# A nanobody against a yippee-like protein

The starting design is a 126-residue nanobody that sits with all three CDR loops against a yippee-like protein from Dinophyceae.

Target sequence: MGRFFQRFYNDDEPVYCCAACGAHVAQYKDLLSTNFRGRTGNALLFNQVINVTAGPLEDSVMTTGLHTIRCLFCVVCEERVGWKYEVAFEEDQKYKEGRFILEEELLSSTVQGMN

Starting nanobody: QVQLVESGGGLVQAGGSLRLSCAASGNLRNIIEVGWYRQTPGSQRELVATIFNFRRPGAGNTNYVDSVKGRFTISGDNAKNTVYLQMSSLKPEDTAVYYCNLLQIIDRDGNAERYWGQGTQVTVSS

The two are predicted to dock like this:
């Protein structure tokens, strides 16, 4: 498994970090929704993430129907942090395609008030 | 029920400017995208510009089709639930009906609904 360059967001906006190692993984301006659930509890939908690698395709049967996803892993510590939606089969779910879930329990924030 | 009301369309000479407005009202929940699409007769609607995180305006949350980059600017006023399209350096090929579109998540399972306005005509004469 090769090393990846770690990227950093600017400090002018709140950021989300991998809870295990502190690598930046998303920023607040890319947060789309806090109304999701993941394997560890609450999950956050993002338009863009960084410093993650994607695993193999997996089919997932969700309450909203069949999806194809890839699990996401921190490039620094290799801990799982969420998933990427690749395909959503129901029409009202297709907005998820190409977007990212990060699980709130697996994140920390560097900005006061983000928790 | 979400209502989208467009305004600001009209006839303008090539090289001119217009500002479109889209006011949203009704059961506004978790809005994730608002944008402008346009349509000419016989074609499908095509994306012009979007803004995501409408209620948290910030740098870098907009997207444009290449043919309007540098000429059109999308912006939002969260206090008024209104999105704008500032159109400059208009060309005859920008002539179309412009539609406002809003996408919001409506429940805790991630179901979403997409809403459209009635459209506003923009006509650019040469």
């Amino acid at each position: 498994m090769g090393r990846f360059f770690q990227r950093f967001y600017n400090d002018d906006e709140p950021v989300y970090c991998c809870a295990a190692c502190g690598a930046h993984v998303a920023q607040y301006k890319d947060l789309l929704s806090t109304n999701f659930r993941g394997r560890t509890g609450n999950a956050l939908l993002f338009n863009q993430v960084i410093n993650v690698t994607a695993g193999p395709l997996e089919d997932s049967v969700m309450t909203t129907g069949l999806h194809t996803i890839r699990c996401l892993f921190c490039v620094v510590c290799e801990e799982r942090v969420g998933w990427k939606y690749e395909v959503a089969f129901e029409e009202d779910q297709k907005y998820k395609e190409g977007r990212f879930i990060l699980e709130e329990e697996l994140l920390s924030s560097t900005v006061q008030g983000m928790n | 029920q979400v209502q989208l009301v467009e305004s600001g369309g009209g006839l303008v000479q090539a090289g001119g400017s217009l500002r479109l407005s889209c006011a949203a009202s009704g059961n506004l929940r978790n809005i994730i995208e608002v944008g402008w699409y346009r349509q000419t007769p016989g074609s499908q609607r095509e994306l012009v510009a979007t803004i995501f995180n409408f209620r948290r305006p910030g740098a870098g949350n907009t997207n444009y089709v290449d043919s309007v980059k540098g000429r059109f600017t999308i912006s939002g006023d969260n206090a008024k639930n209104t999105v704008y399209l500032q159109m400059s350096s208009l060309k005859p090929e920008d002539t179309a009906v412009y539609y406002c579109n809003l996408l919001q998540i409506i429940d805790r399972d991630g179901n979403a609904e997409r809403y459209w306005g009635q459209g506003t005509q923009v006509t650019v004469s040469s």

Numbering runs sequentially along each chain, not by an antibody scheme. All structures and mutational effects here are inferred by computation, not measured.

In CDR1, N30 hydrogen-bonds to target S33, I32 rests on target L32, and E33 pairs with target R99. CDR2 uses F52, N53 and R56 to hold the target's Y28–L32 stretch, where a helix runs into a loop. CDR3 gathers around Y95 on another target helix. Each mutant is compared with the parent, the best design so far.

## CDR3 around target Y95

The first mutant combines I105→A and A112→D in CDR3, and predicted affinity falls sharply. In the parent, I105 packs against target F36 and Y95, and A112 against Y95. The mutant has no reliable pose. Alanine removes much of a hydrophobic contact, while aspartate brings charge to an aromatic ring, and either could be responsible.

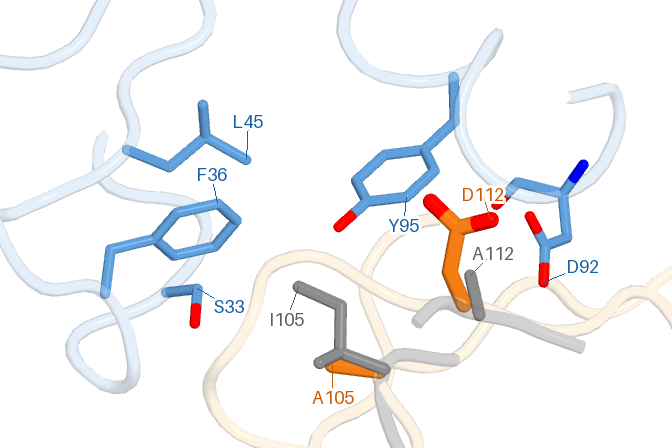
I105→A and A112→D laid onto the parent's pose near target F36, D92 and Y95, with old side chains gray, new ones orange and target residues blue. Each close-up shows one of several predicted models, with close polar atoms joined by dashes; the text follows the consensus of the predictions, so the two can differ.

N53→Y in CDR2 with G110→I in CDR3 is computed to be very unfavorable. N53 hydrogen-bonds to the target backbone at K29 and L31, and the backbone of G110 bonds to target Y95. The mutant cannot be placed with confidence, perhaps because these close approaches leave little room for bulk.

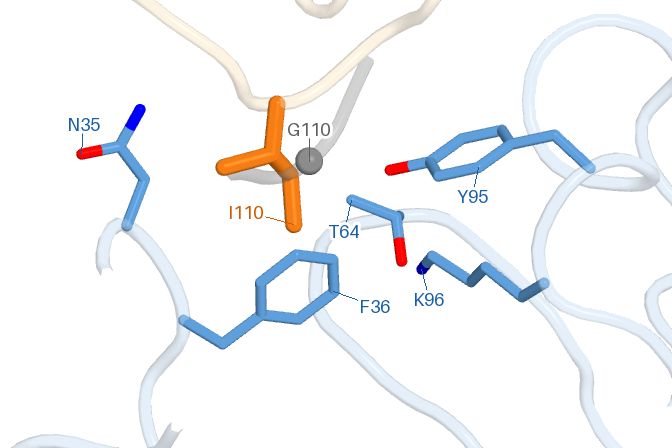
G110→I near target F36, Y95 and K96.

With E33→M in CDR1 and N111→K in CDR3, predicted affinity is essentially unchanged. Methionine gives up the salt bridge to target R99, and lysine only brushes target Q93, to which asparagine was hydrogen-bonded. Neither polar contact seems essential, though new packing, including binder F52 against R99, may compensate. The parent is kept.

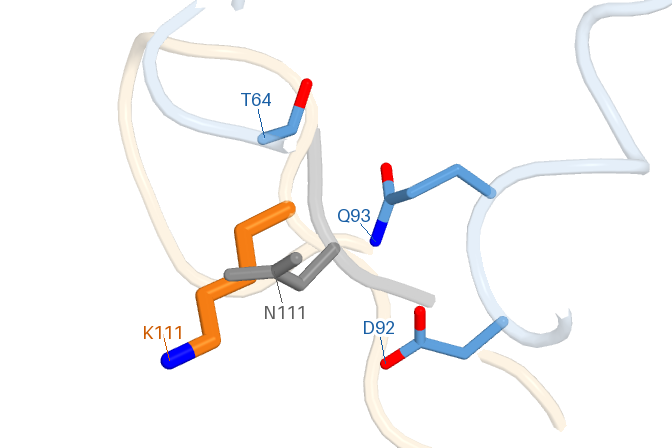
N111→K beside target T64, D92 and Q93.

The CDR3 pair I105→P and N111→D comes out far behind in the prediction. No dependable pose remains to replace the packing on target F36 and Y95 or the bond to Q93. Since position 111 has just tolerated a change, suspicion falls on proline, which shortens the side chain and constrains the backbone.

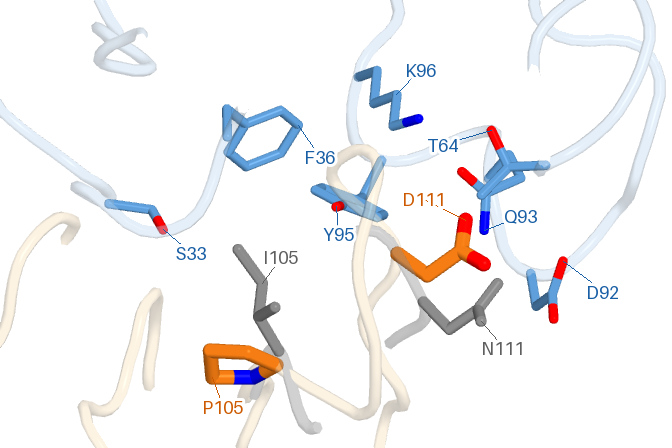
I105→P and N111→D laid onto the parent's pose near target F36, Q93 and Y95.

E33→K in CDR1 with A112→S in CDR3 is predicted to be harmless, though no improvement. The salt bridge to target R99 is lost again, even as the charge reverses. Serine keeps alanine's packing on target Y95 and adds a hydrogen bond to the backbone of target D92, so a small polar group appears to fit.

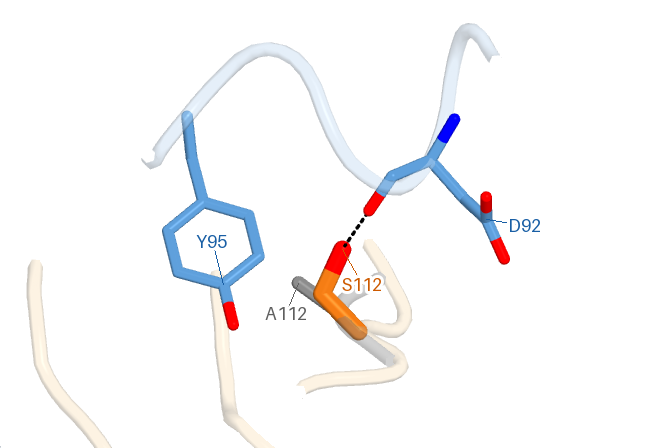
A112→S beside target D92 and Y95.

Pairing N111→T with A112→S in CDR3 leaves predicted affinity about level. Threonine loses the bond to target Q93, while serine again packs on target Y95 and bonds to the D92 backbone. The changes may offset each other, or both may matter little. The starting design remains the parent.

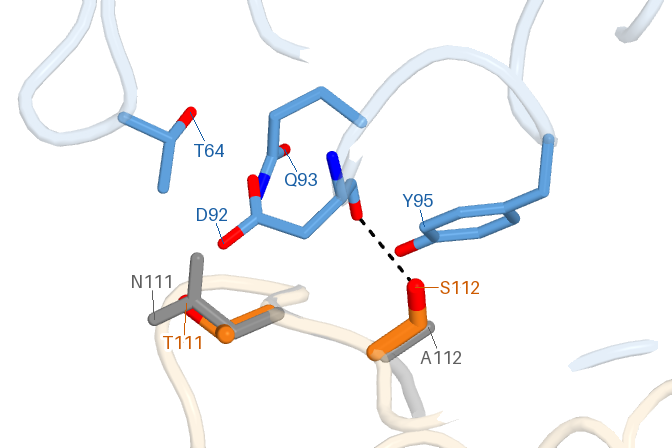
N111→T and A112→S near target T64, D92, Q93 and Y95.

## L103 and the edges of the interface

N30→Y in CDR1 together with L103→A in CDR3 is predicted to be very harmful. The parent's N30 bonds to target S33 and its L103 packs on target Y95, whereas the mutant finds no convincing pose. Trimming leucine plausibly uncovers the aromatic ring, but the bulky tyrosine may contribute.

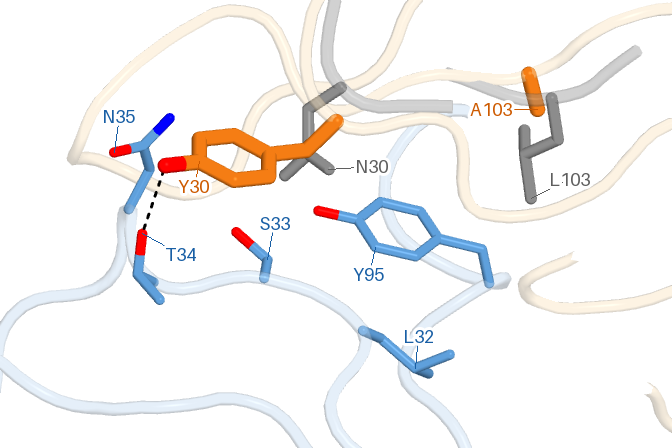
N30→Y and L103→A near target S33, N35 and Y95.

For A59→L in CDR2 with L103→D in CDR3, predicted affinity decreases. A59 merely grazes target K29, while L103 supplies nonpolar packing on target Y95 that a carboxylate would imitate poorly. The pose is again uncertain. Both replacements of L103 suggest that leucine matters, though neither is tested alone.

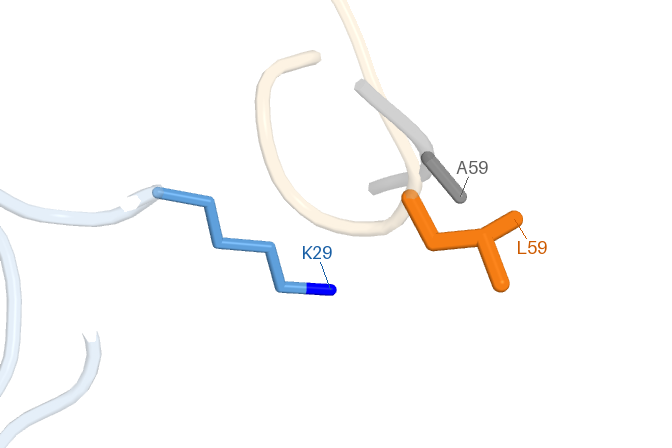
A59→L beside target K29.

The mutant carrying F54→W in CDR2 and N111→D in CDR3 comes out ahead in the prediction and becomes the parent. Neither aromatic residue at 54 makes steady target contact, and aspartate trades the bond to target Q93 for a glancing touch. Elsewhere, framework N61 gains a hydrogen bond to target D30, and binder R108 bonds and packs with target N35. The benefit may be indirect and cannot be assigned to one mutation. It does strengthen the case against proline in the earlier N111→D mutant.

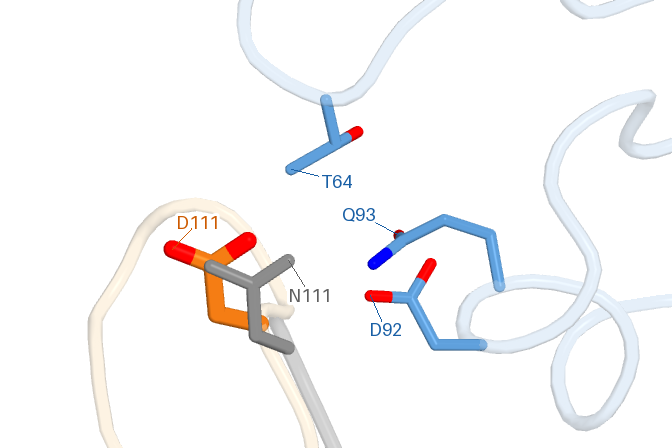
N111→D near target T64, D92 and Q93.

## CDR2 and the neighboring loop contacts

R56→K in CDR2 with D107→E in CDR3 is computed to be unfavorable. Lysine retains arginine's packing on target Y28 and its bond to the L31 backbone, but no longer packs on L31. Either acid at 107 scarcely reaches target N35. Binder I105 also loses contact with target F36. Preserving charge is not enough here, perhaps because arginine's flat guanidinium group offers more packing surface.

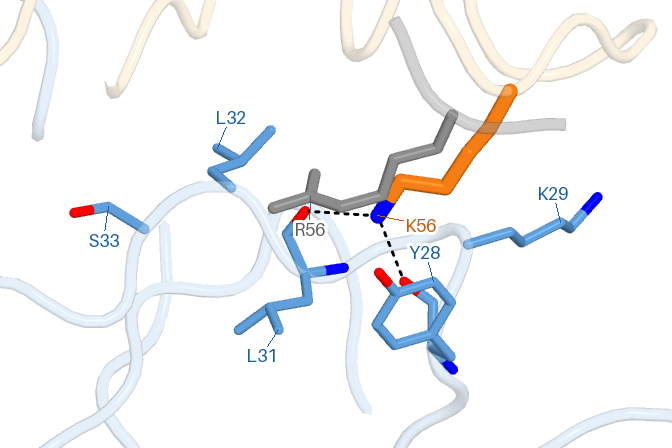
R56→K beside target Y28, K29 and L31.

Predicted affinity falls with I32→V in CDR1 and A59→G in CDR2. In this parent, I32 packs on target L32 and Y95, which the shorter valine hardly reaches. Glycine gives up only a faint contact with target K29, making the lost hydrophobic packing the likelier cause.

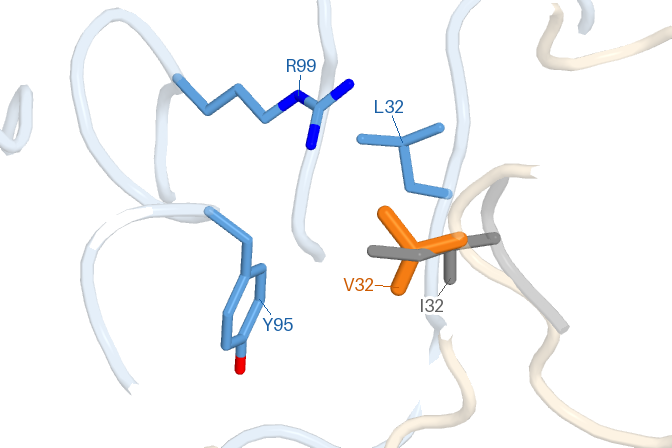
I32→V near target L32, Y95 and R99.

A59→S in CDR2 plus D109→N in CDR3 comes out behind in the prediction. Serine makes no lasting contact where alanine grazed target K29. The parent's D109 forms a salt bridge with target R37 and a hydrogen bond to target T63, and asparagine loses both. Because the two side chains are so alike in shape, the negative charge probably matters.

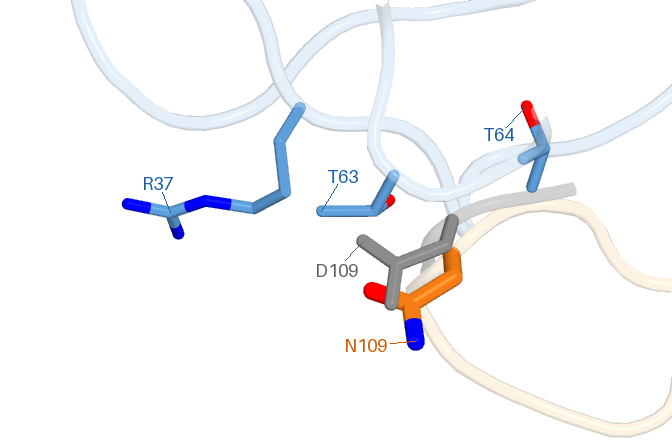
D109→N beside target R37, T63 and T64.

Two CDR2 mutations, N53→R and R56→K, are together predicted to be harmful. Arginine at 53 loses the bonds to the target backbone at K29 and L31, and lysine at 56 keeps only a light touch on target Y28. The longer side chain at 53 may be unable to put its donors where the compact amide does.

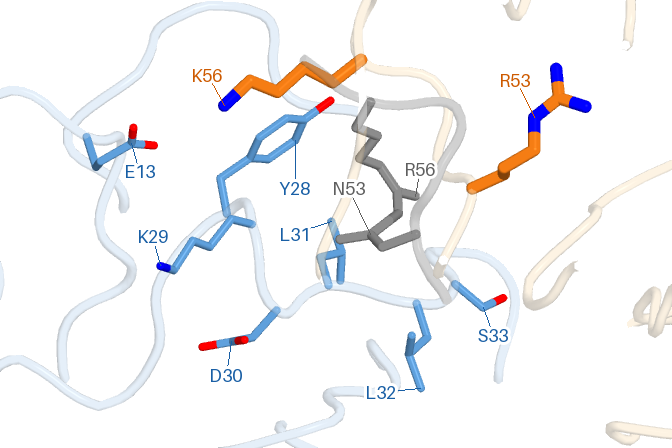
N53→R and R56→K along target Y28–S33.

With N53→D and G58→D, also in CDR2, predicted affinity decreases. Position 58 skims target K29 before and after, but position 53 loses both backbone bonds. Aspartate cannot donate a hydrogen bond to a carbonyl as asparagine can, which may explain the loss.

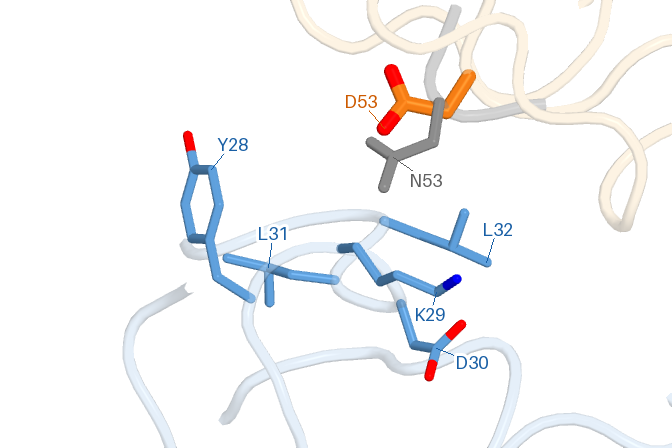
N53→D near target K29, D30 and L31.

Combining N53→D with R114→T in CDR3 is computed to be strongly unfavorable. R114 has only marginal contact with target Y95, and the mutant has no trustworthy pose. The missing amide at 53 is again a suspect, but the contacts do not explain the larger drop.

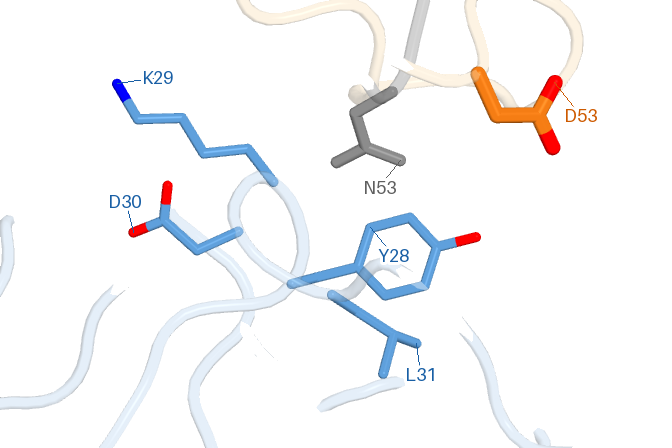
N53→D beside target Y28–L31.

## The target's F36 loop and the CDR2 face

With I105→L and E113→T in CDR3, predicted affinity rises greatly, and this mutant becomes the parent. Leucine packs on target N35 and F36, where isoleucine packed on F36 and Y95. Position 113 has no steady target contact in either form. Other contacts shift too: binder N30 moves its bond from target S33 to N35, F52 gains packing on target D30, and N53 bonds to the backbone of target Y28 instead of L31. Leucine's branching may suit the F36 loop better, though an indirect effect of threonine cannot be excluded.

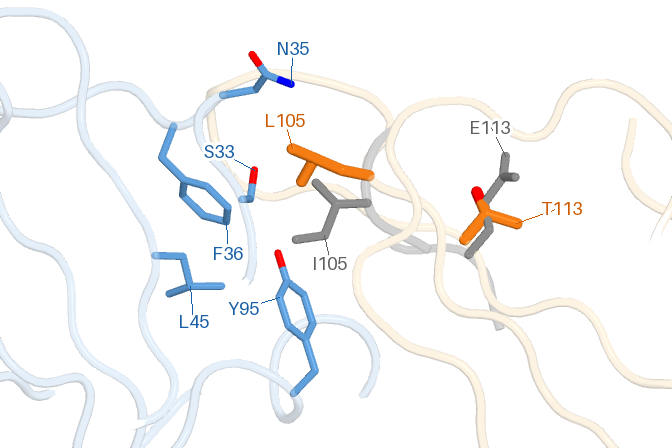
I105→L and E113→T with target N35, F36 and Y95.

R55→K with A59→G in CDR2 is predicted to be helpful, and both are carried forward. Neither position holds the target before or after, but neighboring R56 gains packing on target K29. A subtle change in loop shape is one possibility. The result also points toward valine as the liability in the earlier A59→G mutant.

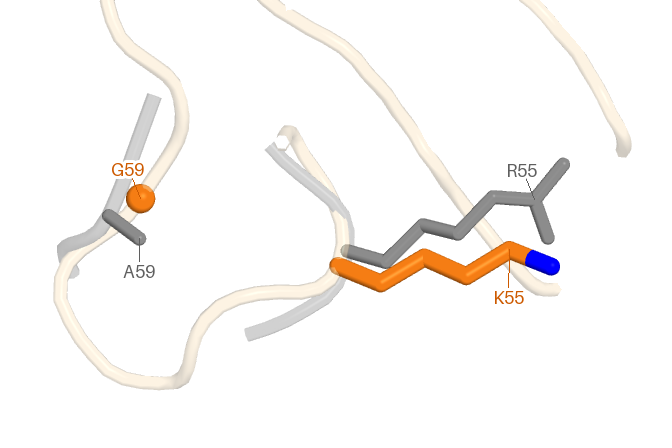
R55→K and A59→G, with no target residue close enough to draw.

F52→I in CDR2 with D109→E in CDR3 comes out well behind in the prediction, by a large margin. Phenylalanine spans target D30, L31, L32 and N47, while isoleucine reaches only the last two. Glutamate loses the salt bridge to target R37, the hydrogen bond to T63 and a backbone bond to K96. Both the ring's breadth and the acid's exact length may matter.

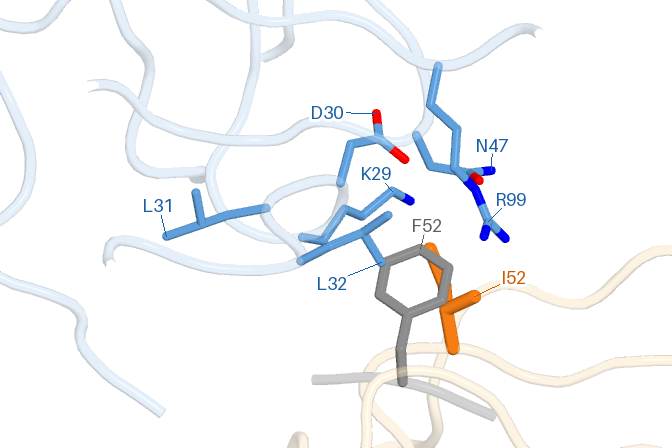
F52→I near target D30, L31, L32 and N47.

## The whole interface

The best design carries F54→W, R55→K, A59→G, I105→L, N111→D and E113→T. It has a confidently modelled interface and comes out far ahead of the start in the prediction.

Final nanobody: QVQLVESGGGLVQAGGSLRLSCAASGNLRNIIEVGWYRQTPGSQRELVATIFNWKRPGGGNTNYVDSVKGRFTISGDNAKNTVYLQMSSLKPEDTAVYYCNLLQLIDRDGDATRYWGQGTQVTVSS

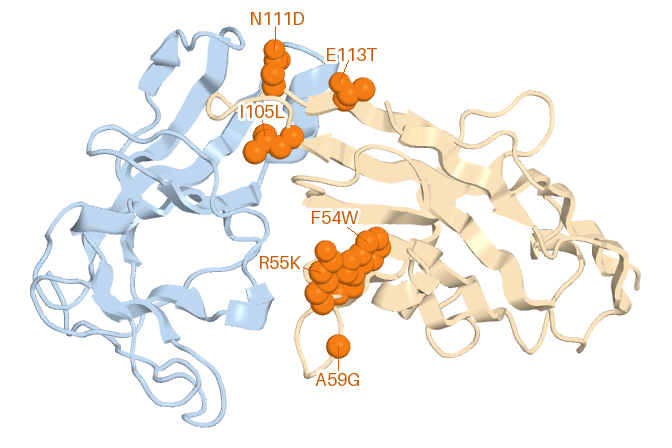
The final complex, with the target pale blue, the binder pale orange and side chains that differ from the start as orange spheres.

The predictions favor hydrophobic cover for the target's aromatic residues and L32: binder L103 on Y95, L105 on F36, I32 between L32 and Y95, and a broad F52 ring across D30–L32. Around these they favor precisely sized polar groups: a neutral amide at binder 53 for the target backbone, arginine at 56 against target Y28, K29 and E13, and aspartate at 109 for target R37 and T63. Glycine at 110 and alanine or serine at 112 suit the close approach to Y95. Binder positions 33 and 111 are more permissive.

Because every mutation comes with a partner, these preferences remain inferences. The predictions argue against shrinking the hydrophobic contacts, adding charge beside target Y95, putting proline at binder 105 or bulk at 110, and assuming that a similar side chain can replace N53, R56 or D109.